Nanobody against a Bacteroidota protein phosphatase: what each change does at the interface

Target, a protein phosphatase from Bacteroidota (possibly one domain of it): MEIQLPVNCNEIGNRDSNEDTIYPAIPTKDTRLFMVCDGVGGQAKGELASRLVCNEMASFINDNPPRGVHTYWFEALEFVENKFREHLKNFPESKGMASTLSLLYIGGHAGKVQVAWLGDSRIYHIRDGEILYRTKDHSVVEAMLDMGEITQQEAKHHPKRHIITRAINGLNPSKPDVKTIENLQENDFFMLCSDGVLENMDEEKIGNWFKKEIPVEKISAMIKAEANGNTKDNYSFYLIKIDKI
Starting nanobody: EVQLLESGGGLVQAGDSLRLSCAASGRPLILFIIGWFRQAPGKEREFVAAIDGLVGSTYYADSVKGRFTISRDNAKNTVYLQMNSLKPEDTAIYYCAAYRGVSVSEGPPRSLYDYWGQGTQVTVSS

The two are predicted to dock like this:
């Protein structure tokens, strides 16, 4: 499976610090691991948390090539949680640091994609403007939606819309949610994003922008144009387009 | 915004040792990968060594492995480059630089470093 050269963005927005981390910073057409992590805990804590997740996850994968089974990702997350625990033991002042995870891995010859996530950073699979799959947020408003307590419109502006229910923090045992995506096609898109991107992005814009003819560079420019000067939070994304199966 | 100030350069003889310091202010070093680069007259700036402030991983150019050691002191917010067994070809202006991000199997390429010091001259005579 071949991909176009991926593009990324990692911008501070209207904040005093950038607590988002992406990996890798410089992709190639041979890049197969992608991450967007949103740090929580404020200032240096959030910055440290998202960096630690990306670093230790990438290090684990580098030393332990991915297997095609979902339990591999449970092992990877456990390794990262142990590194958080070690950090907090040595630096108690970092207490309260946490991070989301959104991870996409392109499997070798099988032409399969695995996604793993924890928190409210999202992964989309899009085909010619149609969202085929979107990760479900680990958030209070998502739980309220599932119980029928609020509508989608109410969730968009809900007072608790930023409260996540799961994160990597080194204190609580956790497993990522994992999905294997099959039946890929040429011109399929994947987008990994932190919630700051979603302040000015919706499914209608996805439908209008993610057409099969459009290169990832142009979509990146359109997302940035919407976010520039208008986004309160840090905003980060990775865009991947399948070139050949 | 992080500011970087190099010190410890000077004139020495081949075989001598020097220790360079990169003092950071404005932001804690734990947030960055700190790299040392050098530029000899008429040449491009080249990678020497780097240390990840958070995880402590170190990276070295092949030309300095076994002779140079990079280290950090979090209490002083300072990174050090210990240069042993100096050779005339080590003569250069040495710069420290900071990158806010992640690198795993090798040090970050020069293009990723956003913050640079003013440099310190190291001259090694025969």
């Amino acid at each position: 499976m071949e991909i176009q050269l991926p593009v990324n963005c990692n911008e501070i927005g209207n904040r005093d610090s950038n607590e988002d981390t992406i990996y890798p910073a410089i992709p190639t057409k041979d890049t197969r691991l992608f991450m967007v992590c949103d740090g929580v805990g404020g200032q240096a804590k959030g910055e440290l948390a998202s960096r630690l997740v990306c670093n230790e996850m990438a290090s684990f994968i580098n030393d332990n090539p991915p297997r095609g089974v979902h339990t591999y990702w449970f092992e990877a997350l456990e390794f990262v949680e142990n590194k958080f625990r070690e950090h907090l033991k040595n630096f108690p002042e970092s207490k309260g640091m946490a991070s989301t995870l959104s991870l996409l891995y392109i499997g070798g010859h099988a032409g399969k994609v695995q996604v793993a996530w924890l928190g409210d950073s999202r992964i989309y699979h899009i085909r010619d403007g149609e969202i085929l799959y979107r990760t479900k947020d680990h958030s209070v408003v998502e739980a309220m939606l599932d119980m029928g307590e609020i509508t989608q419109q109410e969730a968009k502006h809900h007072p608790k819309r930023h409260i996540i229910t799961r994160a990597i923090n080194g204190l609580n045992p956790s497993k990522p949610d994992v999905k294997t995506i099959e039946n890929l096609q040429e011109n399929d898109f994947f987008m990994l994003c932190s919630d700051g991107v979603l302040e000015n992005m919706d499914e209608e814009k996805i439908g209008n922008w993610f057409k099969k003819e459009i290169p990832v560079e142009k979509i990146s420019a359109m997302i940035k144009a919407e976010a520039n000067g208008n986004t309160k939070d840090n905003y980060s994304f990775y865009l991947i387009k399948i070139d050949k199966i | 915004e992080v500011q970087l100030l190099e010190s410890g350069g000077g004139l020495v003889q081949a075989g001598d040792s020097l220790r360079l310091s990169c003092a950071a202010s404005g932001r804690p070093l734990i947030l960055f990968i700190i790299g040392w680069f050098r530029q000899a007259p008429g040449k491009e700036r080249e990678f020497v060594a780097a240390i990840d402030g958070l995880v402590g991983s170190t990276y070295y150019a092949d030309s300095v492995k076994g002779r140079f050691t990079i280290s950090r002191d979090n209490a002083k917010n300072t990174v050090y480059l210990q240069m042993n067994s100096l050779k005339p070809e080590d003569t250069a202006i040495y710069y420290c630089a900071a990158y806010r991000g992640v690198s795993v199997s090798e040090g970050p390429p020069r293009s990723l470093y956003d913050y640079w010091g003013q440099g310190t001259q190291v001259t090694v005579s025969s």

Residues are numbered sequentially along each chain as shown, not by an antibody scheme. Structures and outcomes alike are computed, not measured: the effect of each change is inferred from how a structure prediction model scores the interface.

The modelled site is mostly helical. Target residues A44, E47, L48, R51, L52 and N55 offer a mix of greasy surface, one acid and one base, with N18, Y23, A25 and I26 nearby. In the starting nanobody, CDR1 places R27 against E47 in a salt bridge, and I30 and L31 against L48. In CDR2, D52 pairs with R51, while L54 lies on L48, R51 and L52. In CDR3, R100 reaches N18 and E47, G101 makes a backbone H-bond to R51, V102 and V104 cover Y23 and its surroundings, and L112 sits on A25 and I26. This nanobody is the first baseline.

1. The first mutant carries I30L in CDR1 and D114R in CDR3. Together they are predicted to improve binding, and the mutant becomes the baseline. I30 packs against the target's L48 and makes a backbone H-bond to R51; L30 keeps that H-bond and now packs against F91. Residue 114 has no steady target contact before or after. The new F91 contact may help, since both side chains are nonpolar, but the pair can't be separated here.

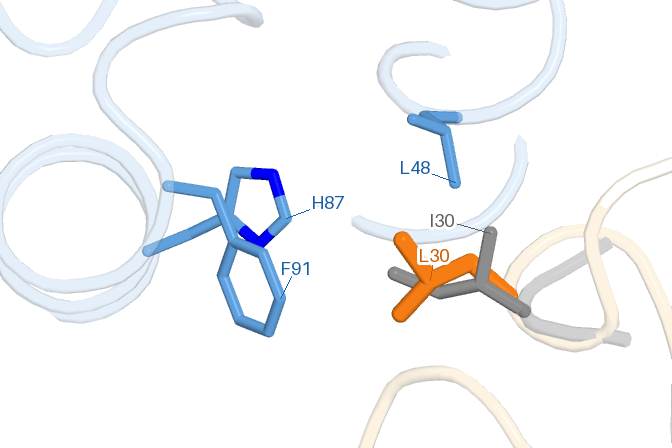
I30L in CDR1, with target residues L48, H87 and F91. Here and below, any dashes link polar atoms that lie close in one sampled model; some don't hold up in repeat predictions, and the text doesn't count them.

2. Next comes L54Q in CDR2, a single change. Predicted binding is stronger, so Q54 joins the baseline. L54 offers only nonpolar contact, to the target's L48 and L52. Q54 still touches both, adds H87, and its side chain H-bonds to R51 and to the backbone of L48. The backbone H-bond from L30 to R51 disappears. A polar side chain that can H-bond probably suits this mixed patch better than a purely greasy one.

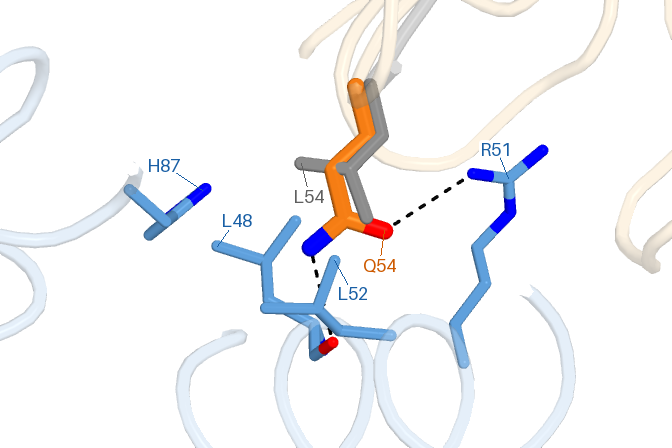
L54Q in CDR2, with target residues L48, R51, L52 and H87.

3. This mutant combines L31R in CDR1 with R100L in CDR3. The pair is predicted to be severely damaging, and the baseline stays. L31 packs on the target's A44, E47 and L48 and gives R51 a backbone H-bond; R100 bonds to the backbone of N18 and forms a salt bridge with E47. With both changed, the model settles on no reliable placement. One likely factor is that leucine at 100 has no charge to offer E47.

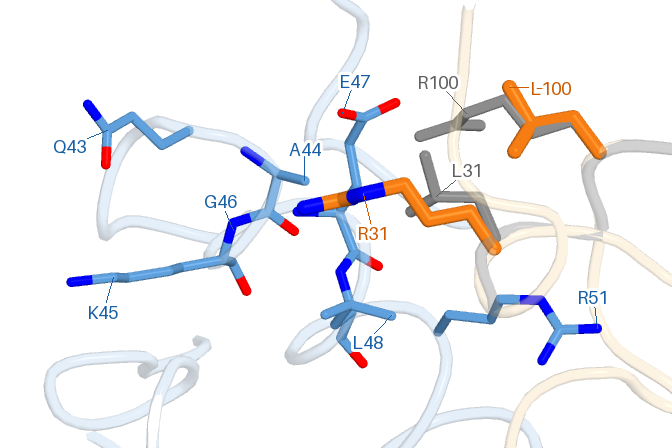
L31R and R100L laid onto the earlier design's pose, with target residues including A44, E47, L48 and R51.

4. Here L30V and I33E are both in CDR1. Affinity is expected to drop sharply, and the mutant is set aside. In the baseline, L30 packs on the target's L48 and F91, while I33 only grazes R51. The mutant's interface can't be placed with confidence. The contacts don't explain this well: an acid near R51 looks reasonable on charge alone, and neither change is tested separately.

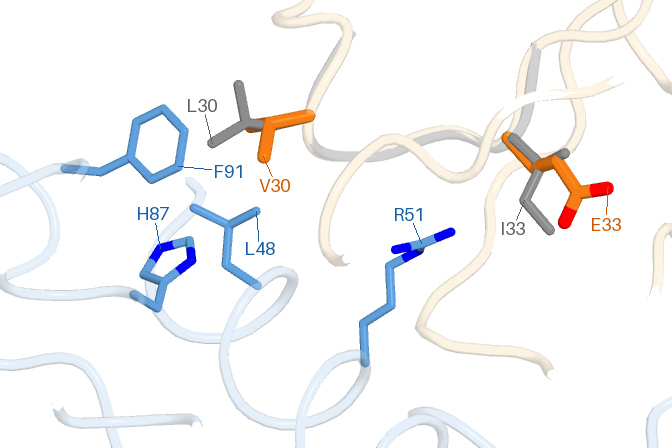
L30V and I33E laid onto the earlier design's pose, with target residues L48, R51, H87 and F91.

5. The pair R27H and L31W also falls in CDR1. It is predicted to impair binding badly, leaving the baseline unchanged. R27 holds the target's E47 by a salt bridge, and L31 covers A44, E47 and L48. No dependable arrangement replaces those contacts. Histidine is usually a weaker positive partner than arginine, which may contribute, but the share due to tryptophan's bulk is unknown.

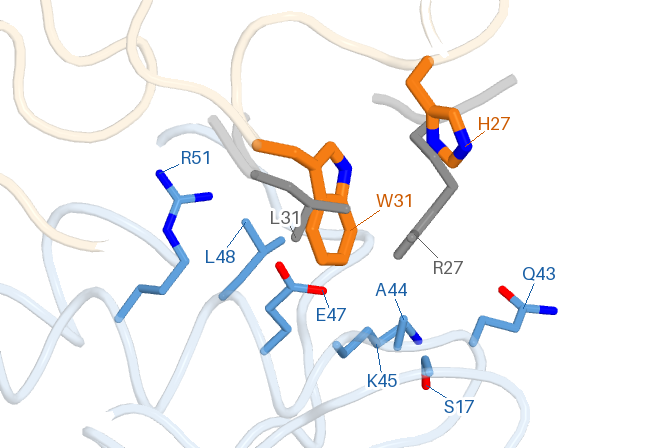
R27H and L31W in CDR1, with target residues including A44, E47, L48 and R51.

6. Q54M goes back to the CDR2 position of mutant 2. It is predicted to be tolerated, with essentially no change, so Q54 is kept. M54 gives up the H-bonds to R51 and to the backbone of L48, as well as the contact with H87. In return it packs on the target's L48, R51, L52 and N55. Broader contact from a long, flexible nonpolar side chain plausibly offsets the lost polar bonds.

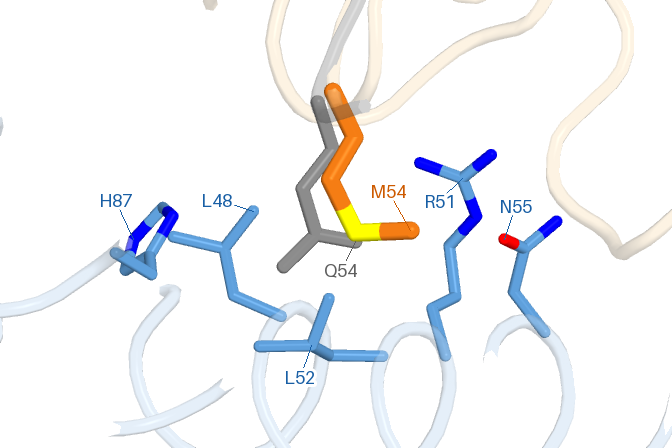
Q54M in CDR2, with target residues L48, R51, L52, N55 and H87.

7. Two neighbours in CDR3 change together, R100F and G101S. Predicted binding is far weaker, and the baseline stands. R100 serves the target's N18 and E47, while G101 makes a backbone H-bond to R51. The model no longer gives a trustworthy pose for either position. Phenylalanine can't supply the positive charge that faces E47, a probable part of the loss, though serine's contribution is hidden.

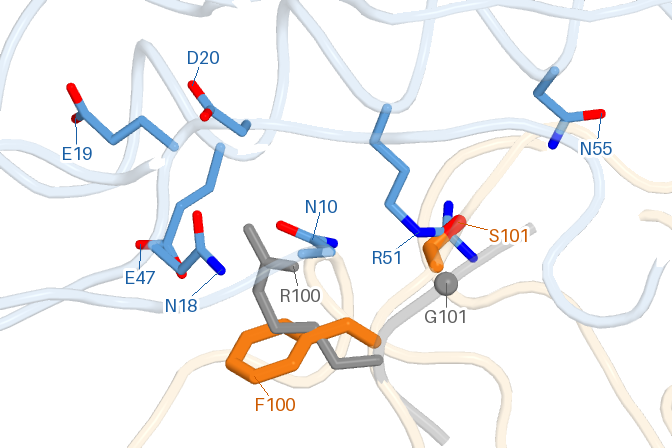
R100F and G101S laid onto the earlier design's pose, with target residues including N18, E47, R51 and N55.

8. I33R in CDR1 is paired with R100Y in CDR3. The combination is expected to hurt a great deal and isn't carried forward. I33 lies at the edge of contact with the target's R51, and R100 makes the N18 and E47 contacts already described. The predicted interface is again unresolved. Putting an arginine near R51 brings like charges together, which may be one reason, but R100Y changes at the same time.

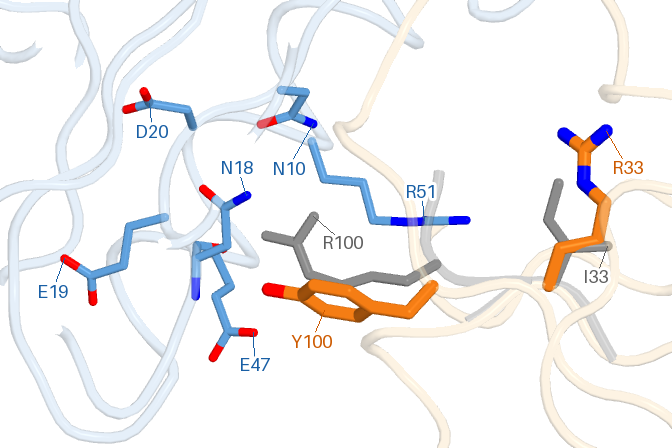
I33R and R100Y laid onto the earlier design's pose, with target residues including N18, E47 and R51.

9. G101Y is a single change in CDR3. It is predicted to be strongly damaging, so glycine remains in the baseline. G101 meets the target through its backbone, with an H-bond to R51, and has no side chain to accommodate. With tyrosine there, no confident placement emerges. The added bulk is the likeliest problem, and this time no second change shares the blame.

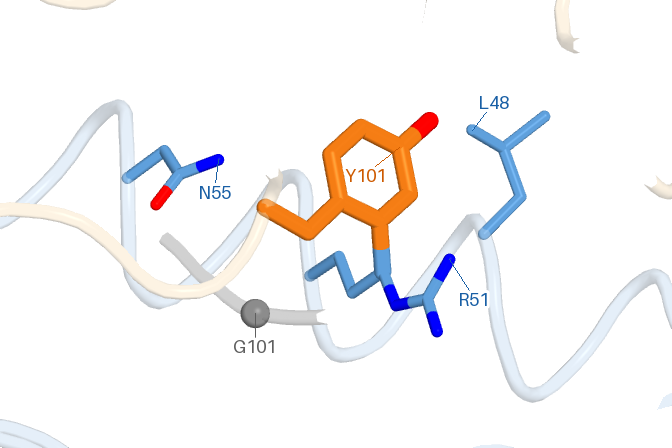
G101Y in CDR3, with target residues L48, R51 and N55.

10. L30R in CDR1 and R100L in CDR3 come together. Binding is predicted to suffer heavily, and the baseline is retained. L30 packs on the target's nonpolar L48 and F91; R100 pairs with E47 and bonds to the backbone of N18. Neither new side chain has a reliable modelled position. A charged residue probably fits poorly against L48 and F91, though R100L could account for much of the result.

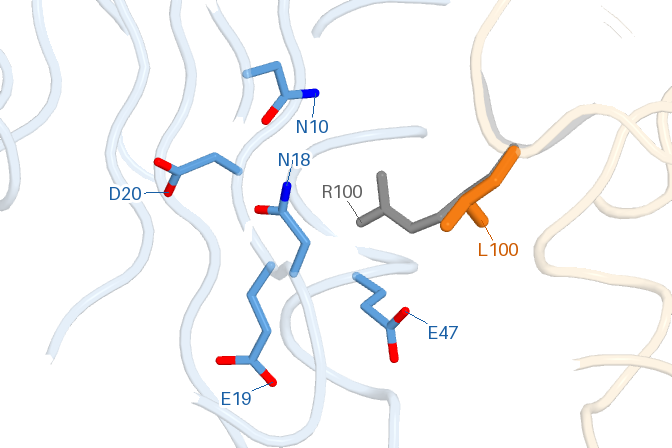
R100L laid onto the earlier design's pose, with target residues including N18, D20 and E47.

11. R27K is a lone, charge-preserving change in CDR1. It is predicted to be damaging, though less drastically than the previous mutant, and R27 stays. R27 forms a salt bridge with the target's E47; K27 only skims it. Elsewhere, R100 picks up packing on E47 and L112 loses A25. Positive charge alone appears insufficient here, perhaps because lysine's single charged group is a less versatile partner than arginine's.

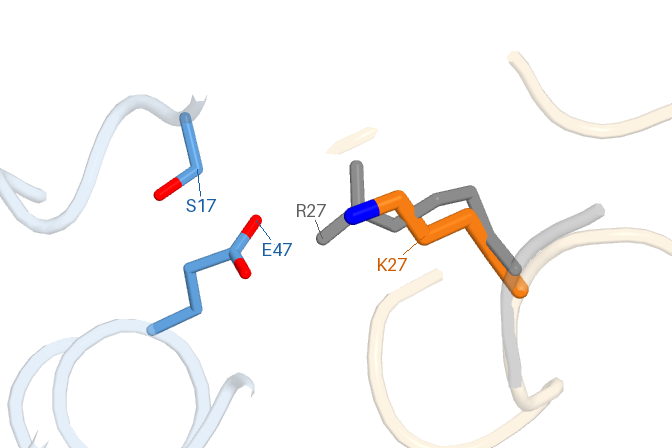
R27K in CDR1, with target residues S17 and E47.

12. R27G and L31R are both CDR1 changes. They are predicted to impair binding severely, and the baseline doesn't move. The starting contacts are R27's salt bridge with the target's E47 and L31's packing on A44, E47 and L48. Their replacements have no settled pose. Glycine has no side chain to reach E47, a plausible cause, but L31R can't be excluded as another.

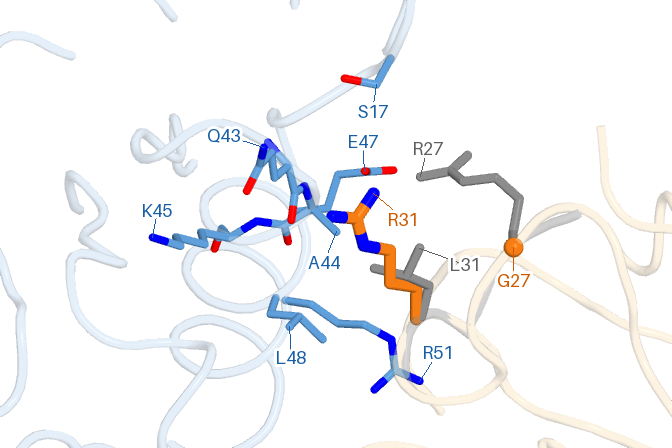
R27G and L31R laid onto the earlier design's pose, with target residues including A44, E47, L48 and R51.

13. Y99F and G101D sit side by side in CDR3. Predicted binding is much weaker, and the mutant is dropped. Yet F99 now packs on the target's A25, which Y99 only brushed, and D101 keeps the backbone H-bond to R51. Q54 and R100 even gain H-bonds, to the backbone of L52 and to R51 respectively, while L112 loses A25. These contacts don't account for so large a drop.

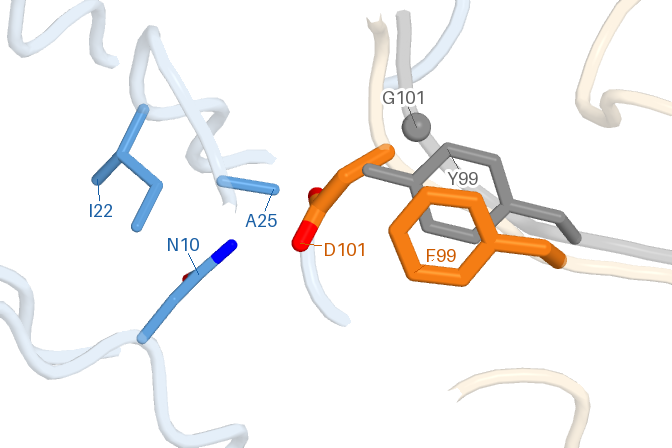
Y99F and G101D in CDR3, with target residues N10, I22 and A25.

14. L29I in CDR1 accompanies R100K in CDR3. The pair is predicted to be highly advantageous and becomes the baseline. Residue 29 has no steady target contact in either version. K100 keeps R100's salt bridge with the target's E47 and its H-bond to the backbone of N18, but packs on E47 instead of N18. The retained positive charge fits the acid; why lysine should be so much better isn't clear, and L29I may contribute.

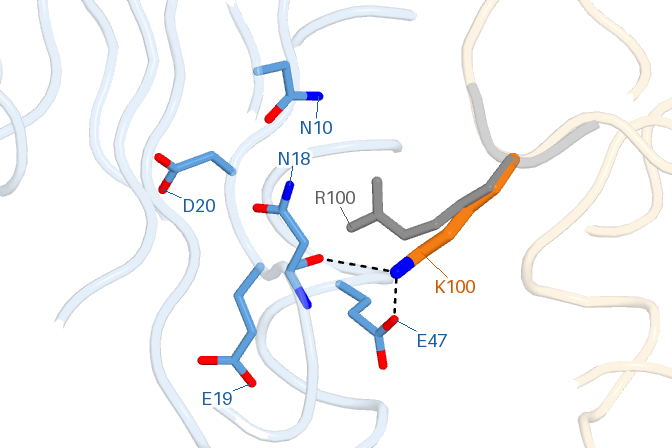
R100K in CDR3, with target residues including N18, D20 and E47.

15. L31I in CDR1 is joined by S105Y in CDR3. Affinity is expected to fall steeply, so the baseline holds. I31 keeps its backbone H-bond to the target's R51 and its packing on E47 and L48, but loses A44. Y105 gains packing and an H-bond with N62, which S105 hardly reached. Q54 and V104 also gain packing, on L48 and Y23. The contacts offer no convincing reason for the size of this loss.

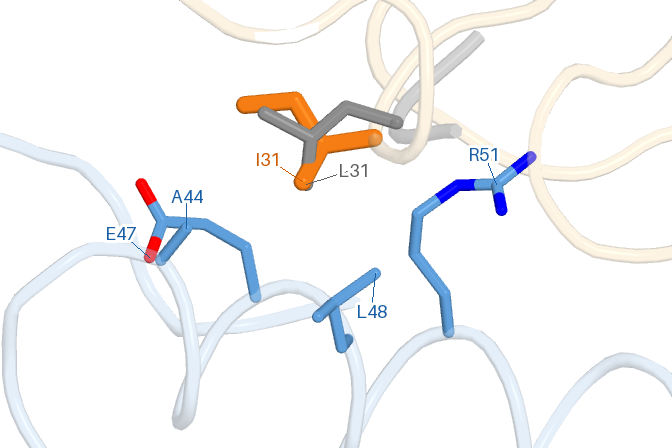
L31I in CDR1, with target residues A44, E47, L48 and R51.

The overall best is mutant 14, which carries I30L, D114R, L54Q, L29I and R100K. It is predicted to be far better than the starting nanobody, though whether it really binds is unknown.

Final nanobody: EVQLLESGGGLVQAGDSLRLSCAASGRPILLFIIGWFRQAPGKEREFVAAIDGQVGSTYYADSVKGRFTISRDNAKNTVYLQMNSLKPEDTAIYYCAAYKGVSVSEGPPRSLYRYWGQGTQVTVSS

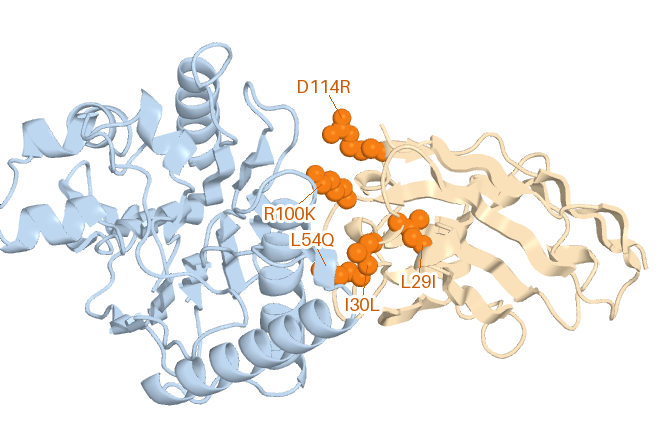
The whole final complex, target pale blue and nanobody pale orange, with the side chains that differ from the start as orange spheres.

What does this target want from a binder? The predictions favor positive charge facing E47 from two places. At 27, arginine is preferred, and lysine alone is worse. At 100, both baselines use a basic residue, with lysine in the best design; leucine, phenylalanine and tyrosine appear only in failing pairs. D52 supplies the opposite charge, pairing with R51.

Around L48, nonpolar side chains suit positions 30 and 31. Leucine serves at both in the final design, while every replacement tried at 31 came in a poor pair, so its strictness is uncertain. Position 54 is more forgiving: glutamine is favored over leucine, and methionine looks equivalent. V102, V104 and L112 add nonpolar contact around Y23, A58 and A25, but none was varied.

Glycine at 101 is best left alone. Tyrosine fails there by itself, and serine and aspartate fail in company. The predictions also advise against removing the charge at 100 and, more tentatively, against charged residues at 30, 31 or 33, since those were only ever tested alongside another change.